Student: A tryptophan stands out on a loop of this site, which also holds tyrosine, phenylalanines and a few charged residues. The target is TsaE, a tRNA threonylcarbamoyladenosine biosynthesis protein from Pseudogracilibacillus.

Its sequence is: MVFQITTNNEDETKQLAFVLGKLLRRGDVLTLEGDLGAGKTTFTKGIAKGLGIKRNVTSPTFTILKQYEGTMPLYHIDAYRLEHSEEDIGFDEFIYGDGVTIIEWPMFIREYLPENIMKITIQFVEETKRTIKLELDMEREEQVQQAFEAMKEDE

The 92-residue minibinder that serves as the starting template is: SHSMAAKQAELMKKLIEKVENGELTKAQIKASIIEIIEEYLKLPNARNGLPGQRLAEIAQELKDISPEELTVKQYLDTAEHVEYLFEKLAAQ

This is the structural model for those sequences.
């Protein structure tokens, strides 16, 4: 089932991601897609906050992999370079490891992806509005929806 | 299009050689990568497909950081990736 939310600004996008981050479990693998400027870094910052990460979260575009410590490890991977890279970064170590893994440009590592993948797609609508598609398991979709709606009602 | 991508790939090869020879500062490397990418992005439909989208992402993210935020090795790795993307575009 596909759960879809429209956010009106960067703070709402971070808030949705924060809610998701608090519900993540060790070993969860998320793919994150969206056009340039859609809000992938904003969403990742929200997840990181939900995991209690205090460090500034930045794009892995130039490093391939970034690691953070929160309530559990966060592994943030940019898979595009892996299409032609000679370097083995030990992909299985992260994907089947003890933390949460977020993968950008996931099509380049399809063979390494486990069966139970959460898929996040961020689409530009206009100005600060985004449509965020969340393909989670049914339990997580319900929990995210309830928690996000509850937080929105406290406005 | 294809001929511009081949030209940009060659420019990236020359940039890589200068970086490997220690001829450039970090600021010069960053600026050169951005310039080579942005000249390609002036073409209509440059962002069609994954390589063009990736080039646009790299250029924008480089603009968002100071030159000192990457090591010379990271700049070199980035330049090699950009060269690869242009070679893919030239071969289409």
């Amino acid at each position: 089932m596909v759960f879809q939310i429209t956010t009106n600004n960067e703070d709402e996008t971070k808030q949705l991601a924060f809610v998701l981050g608090k519900l993540l479990r060790r070993g969860d693998v998320l793919t994150l897609e969206g056009d340039l400027g859609a809000g992938k870094t904003t969403f990742t910052k929200g997840i990181a906050k939900g995991l209690g990460i205090k460090r500034n979260v930045t794009s892995p575009t130039f490093t391939i992999l970034k690691q953070y410590e929160g309530t559990m490890p966060l592994y943030h991977i940019d898979a595009y370079r892996l299409e032609h890279s000679e370097e083995d970064i030990g992909f299985d170590e992260f994907i089947y490891g003890d933390g949460v893994t977020i993968i950008e440009w996931p099509m380049f590592i399809r063979e390494y992806l486990p069966e139970n993948i959460m898929k996040i797609t961020i689409q530009f609508v206009e100005e600060t509005k985004r449509t965020i598609k969340l393909e989670l398991d049914m339990e997580r979709e319900e929990q995210v929806q309830q928690a996000f709606e509850a937080m929105k009602e406290d406005e | 299009s294809h001929s511009m991508a081949a030209k940009q790939a060659e420019l990236m090869k020359k940039l890589i050689e200068k970086v490997e020879n220690g001829e450039l500062t970090k600021a010069q490397i960053k600026a050169s990568i951005i310039e080579i990418i942005e000249e390609y992005l002036k073409l209509p439909n440059a962002r069609n497909g994954l390589p063009g989208q990736r080039l646009a992402e790299i250029a924008q993210e480089l603009k968002d950081i100071s030159p000192e935020e990457l090591t010379v090795k990271q700049y070199l790795d980035t330049a090699e990736h950009v060269e690869y993307l242009f070679e893919k575009l030239a071969a289409q």

What does the swap R54N do to the binder?

Tutor: All the structures and shifts in binding here come from computation, not experiment. R54, on the binder's third helix, forms a salt bridge with target D78 and lies against Y80 and that tryptophan, W105. The swap is predicted to be strongly deleterious. No reliable binding pose emerges, probably because short, neutral asparagine replaces neither the charge nor the reach.

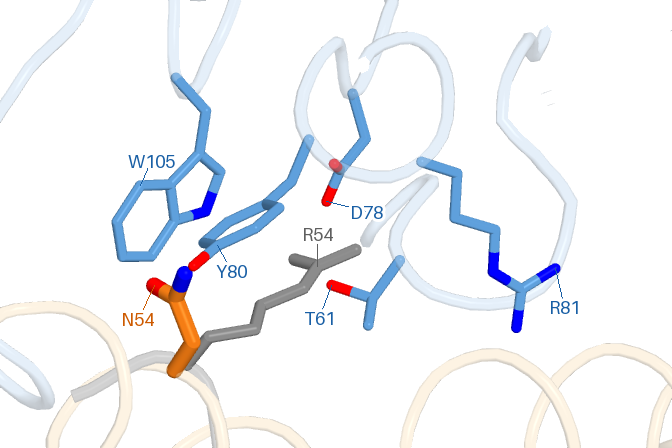
R54N laid onto the template's pose, with the old side chain gray, the new one orange, and target residues including D78, Y80 and W105 blue. The close-ups each come from a single predicted structure, whose polar contacts are dashed; the text counts only contacts that most of the models share.

Student: What about E57A, on the same helix?

Tutor: E57 touches target L36 and W105, hydrogen-bonds to W105 and pairs with K40, while sitting near the acidic D78 and E104. Alanine is expected to hurt. It only grazes L36 and W105, which suggests that the hold on the tryptophan matters.

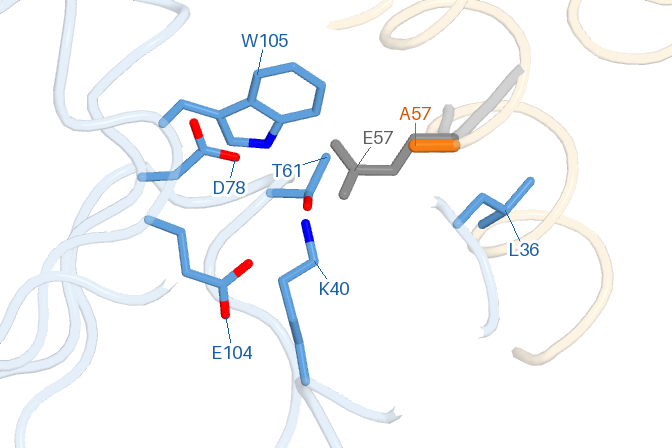
E57A with target L36, K40, D78, E104 and W105.

Student: And I65L?

Tutor: I65, in a binder loop, just brushes target F62. The swap is predicted to be neutral. Leucine rests more fully on the ring, apparently to little effect, so the template stays.

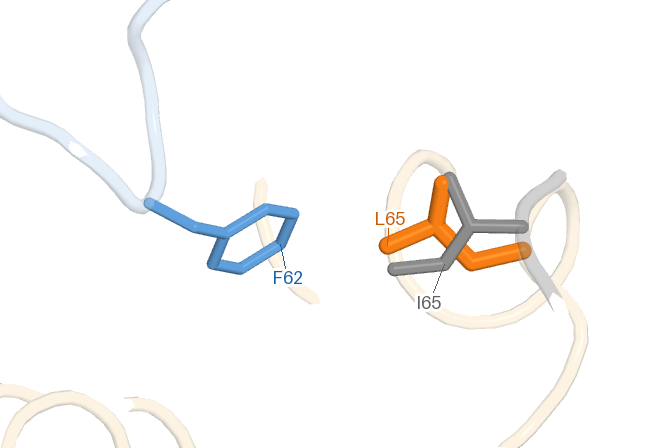
I65L beside target F62.

Student: How does E57Q fare?

Tutor: It replaces the same glutamate that holds target K40, L36 and W105. This variant is computed to be favorable and becomes the template. Glutamine gives up K40 and L36, but keeps the packing and hydrogen bond with W105 and adds a bond to target T61. It likely helps by removing a negative charge near D78 and E104 while preserving polar contacts that alanine cannot make.

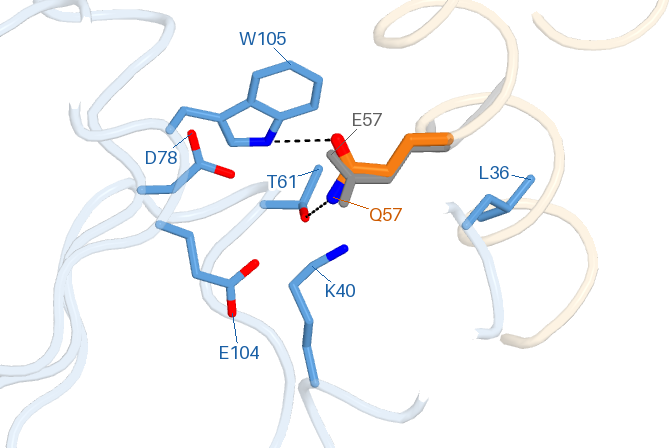
E57Q with target K40, T61, D78, E104 and W105.

Student: What happens with Q28E?

Tutor: Q28, on the binder's second helix, has no lasting contact with the target. Predicted binding is essentially unchanged, and the swap is not kept. Glutamate finds no partner either, presumably being too far away.

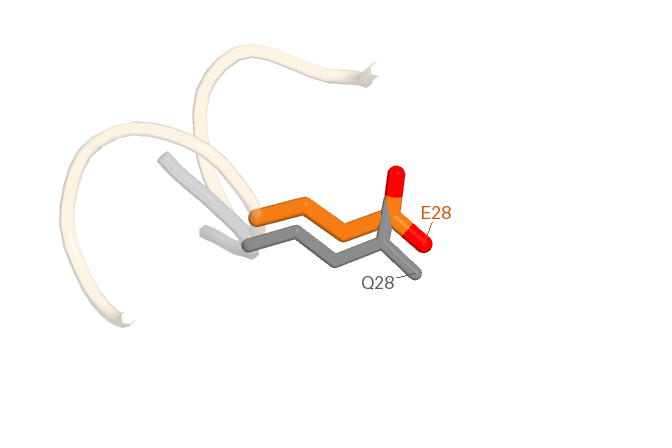
Q28E, with no target residue near enough to show.

Student: And Y84E, on the binder's fourth helix?

Tutor: Y84 hydrogen-bonds to target E83. The swap is predicted to be beneficial, so the template now carries E57Q+Y84E. The glutamate only skims target R81, but binder D77 gains a salt bridge to that arginine, while binder K88 loses its bridge to E83. Extra negative charge near R81 may be the advantage, though these contacts do not settle it.

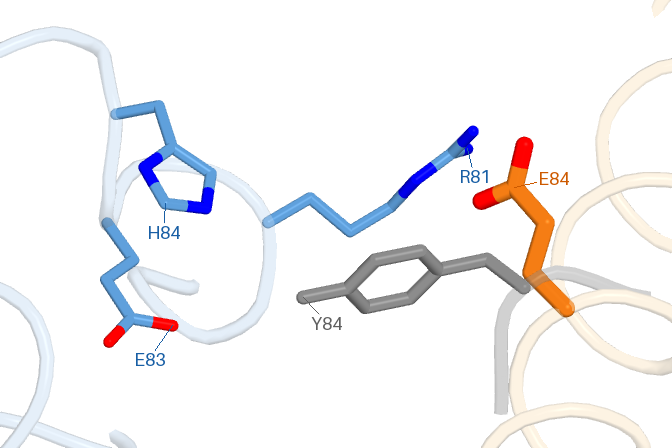
Y84E with target R81, E83 and H84.

Student: What does E61P do?

Tutor: Binder E61 hydrogen-bonds to S59 and T61 in a target loop and leans on F62. Proline is expected to hurt badly. It still meets F62, but both bonds vanish, and binder L50 and Q60 lose touch with target F108 and L36, respectively. Besides lacking a polar tip, proline probably distorts the third helix.

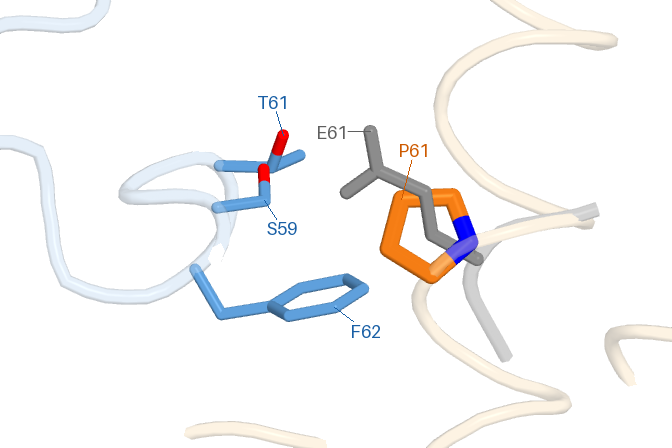
E61P with target S59, T61 and F62.

Student: How about Q53I?

Tutor: Q53, on the binder's third helix, makes glancing contact with target W105. The variant is computed to be neutral and is set aside. Isoleucine does settle against the tryptophan, but more packing here seems to add little.

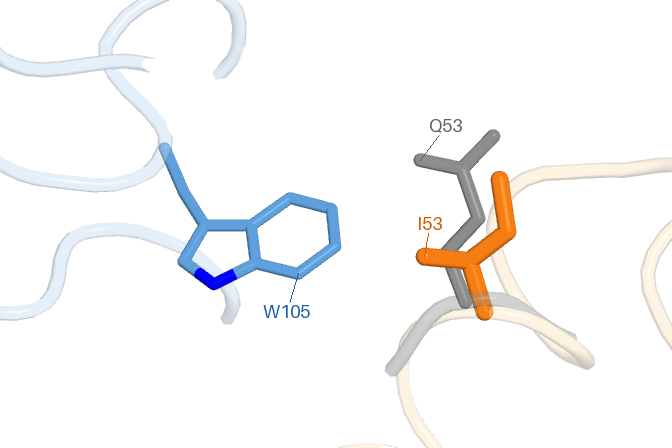
Q53I beside target W105.

Student: Back in the binder's loop, what about I65E?

Tutor: The template still has isoleucine there, lightly touching target F62. The swap is expected to neither help nor hurt, and it is dropped. Glutamate makes no stable contact. Taken with the leucine variant, that suggests this position contributes little.

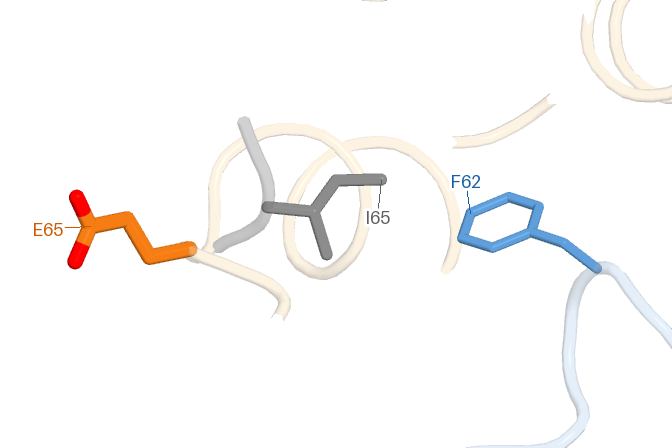
I65E with target F62.

Student: What comes of H81E?

Tutor: H81, on the binder's fourth helix, sits against target Y80 and R81. This swap is computed to be highly unfavorable. Glutamate forms a salt bridge with R81, but the histidine's packing is gone, as are binder D77's bridge to R81 and binder L50's contact with target F108. Binder R54 also ends up near the like charge of R81. Binder I58 and I65 gain contact with target F62, yet the gains apparently cannot replace a ring lying against Y80 and R81.

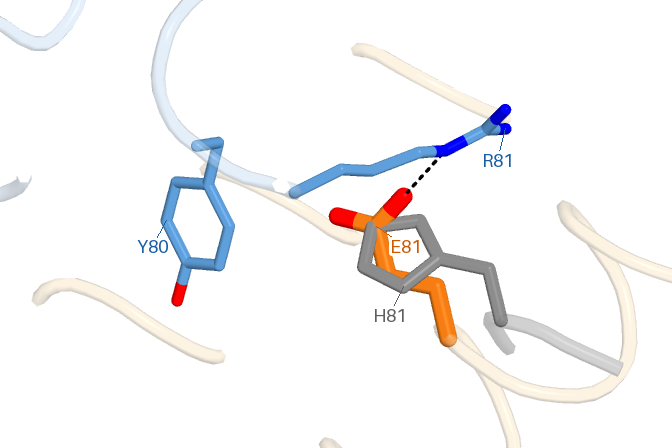
H81E with target Y80 and R81.

Student: And R54Y?

Tutor: The arginine still bridges to target D78 and rests on Y80 and W105. Tyrosine is predicted to be deleterious. It touches all three and hydrogen-bonds to D78, but that bond is probably a poor substitute for a charge pair. Other contacts shift too: binder Q57 gains a bond to D78 and binder K88 regains target E83, while binder E61 loses its bond to target T61 and binder D77 its bridge to target R81.

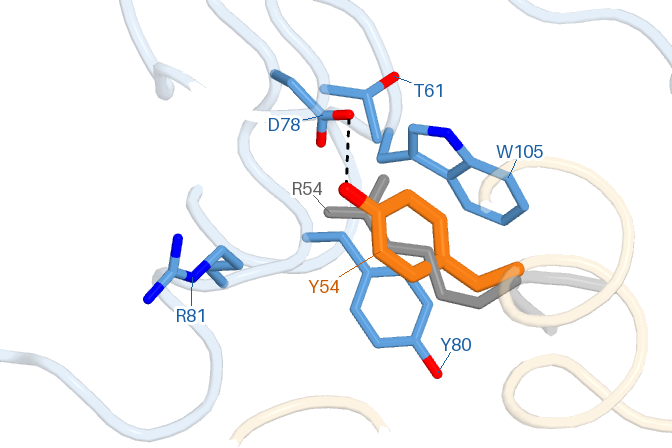
R54Y with target D78, Y80 and W105.

Student: What does S3L change?

Tutor: S3, on the binder's first helix, has no regular partner on the target. The computed effect is neutral, so serine stays. Leucine has no partner either, as befits a position outside the interface.

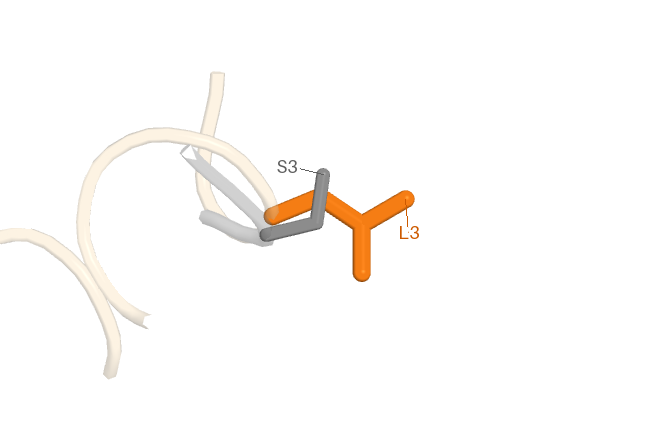
S3L, with no target residue close enough to draw.

Student: How does R54M do?

Tutor: Again the swap replaces the arginine that engages target D78, Y80 and W105. The prediction is strongly unfavorable. The variant has no dependable pose, suggesting that a long, nonpolar side chain is not enough without a group that can bond to D78.

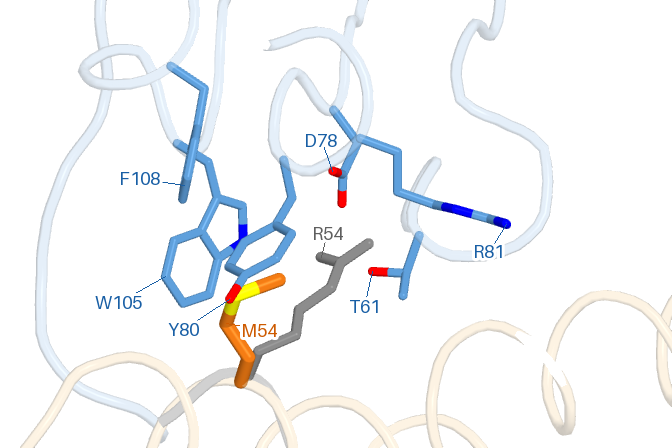
R54M laid onto the template's pose, with target D78, Y80, W105 and F108.

Student: And E61R?

Tutor: E61 has its hydrogen bonds to target S59 and T61 and its contact with F62. Arginine is expected to hurt. It lies against all three but makes neither bond, and binder Q57 loses its own bond to T61. Those two hydroxyls seem to prefer an acceptor, which neither an arginine nor a proline side chain offers.

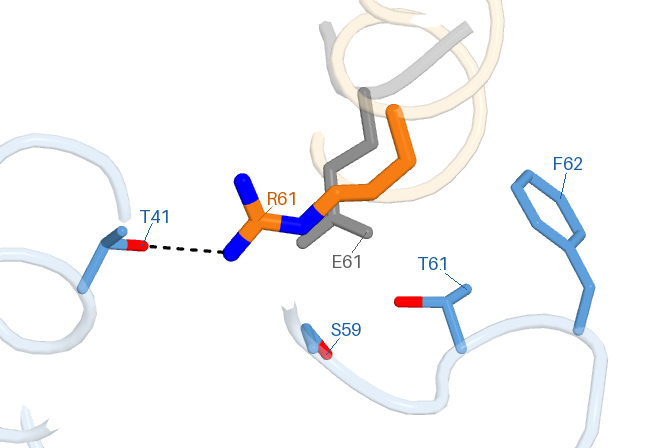
E61R with target T41, S59, T61 and F62.

Student: What about R54E?

Tutor: This reverses the charge of the residue that pairs with target D78 and lies on Y80 and W105. It is predicted to be severely deleterious. No trustworthy pose remains, plausibly because glutamate and D78 repel each other.

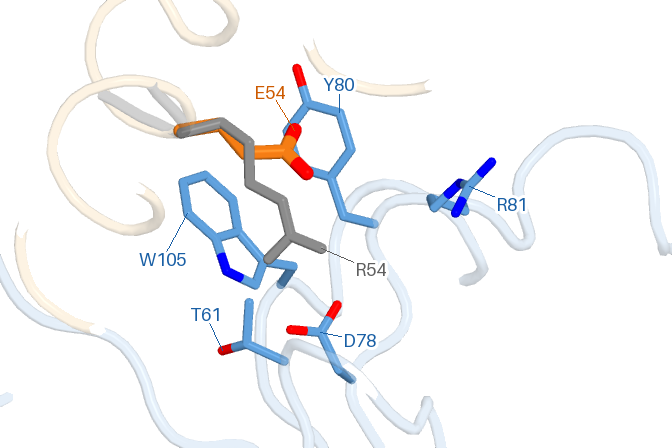
R54E laid onto the template's pose, with target D78, Y80, R81 and W105.

Student: Which design comes out best overall?

Tutor: The template with E57Q+Y84E, which is predicted to bind far better than the starting design.

Its sequence is: SHSMAAKQAELMKKLIEKVENGELTKAQIKASIIEIIEEYLKLPNARNGLPGQRLAQIAQELKDISPEELTVKQYLDTAEHVEELFEKLAAQ

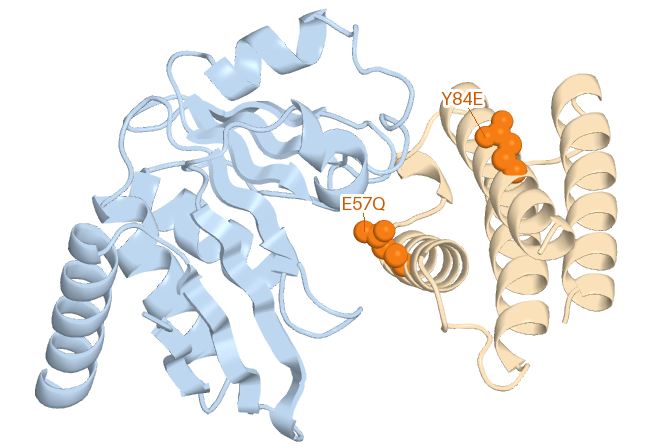
The whole final complex, with the target pale blue, the binder pale orange and the side chains of E57Q+Y84E as orange spheres.

Student: So what does this target want from a binder?

Tutor: On the binder's third helix, the predictions favor arginine at 54, to pair with target D78 while lying against Y80 and W105. They favor a neutral amide at 57, bonding to target T61 and W105, and a carboxylate at 61 for the hydroxyls of target S59 and T61. On the fourth helix, they favor histidine at 81 against target Y80 and R81, and glutamate at 84, with binder D77 supplying the salt bridge to R81.

Packing surrounds these positions in the model, though no swap tests it: binder L62, L70 and T78 meet target F62, binder L50 meets target F108, and binder L85 meets target Y80.

The predictions argue against replacing the binder's R54, trimming 57 to alanine, putting proline or arginine at 61, or trading the ring at 81 for an acid. Extra hydrophobic contact from 53 or 65 is expected to bring little.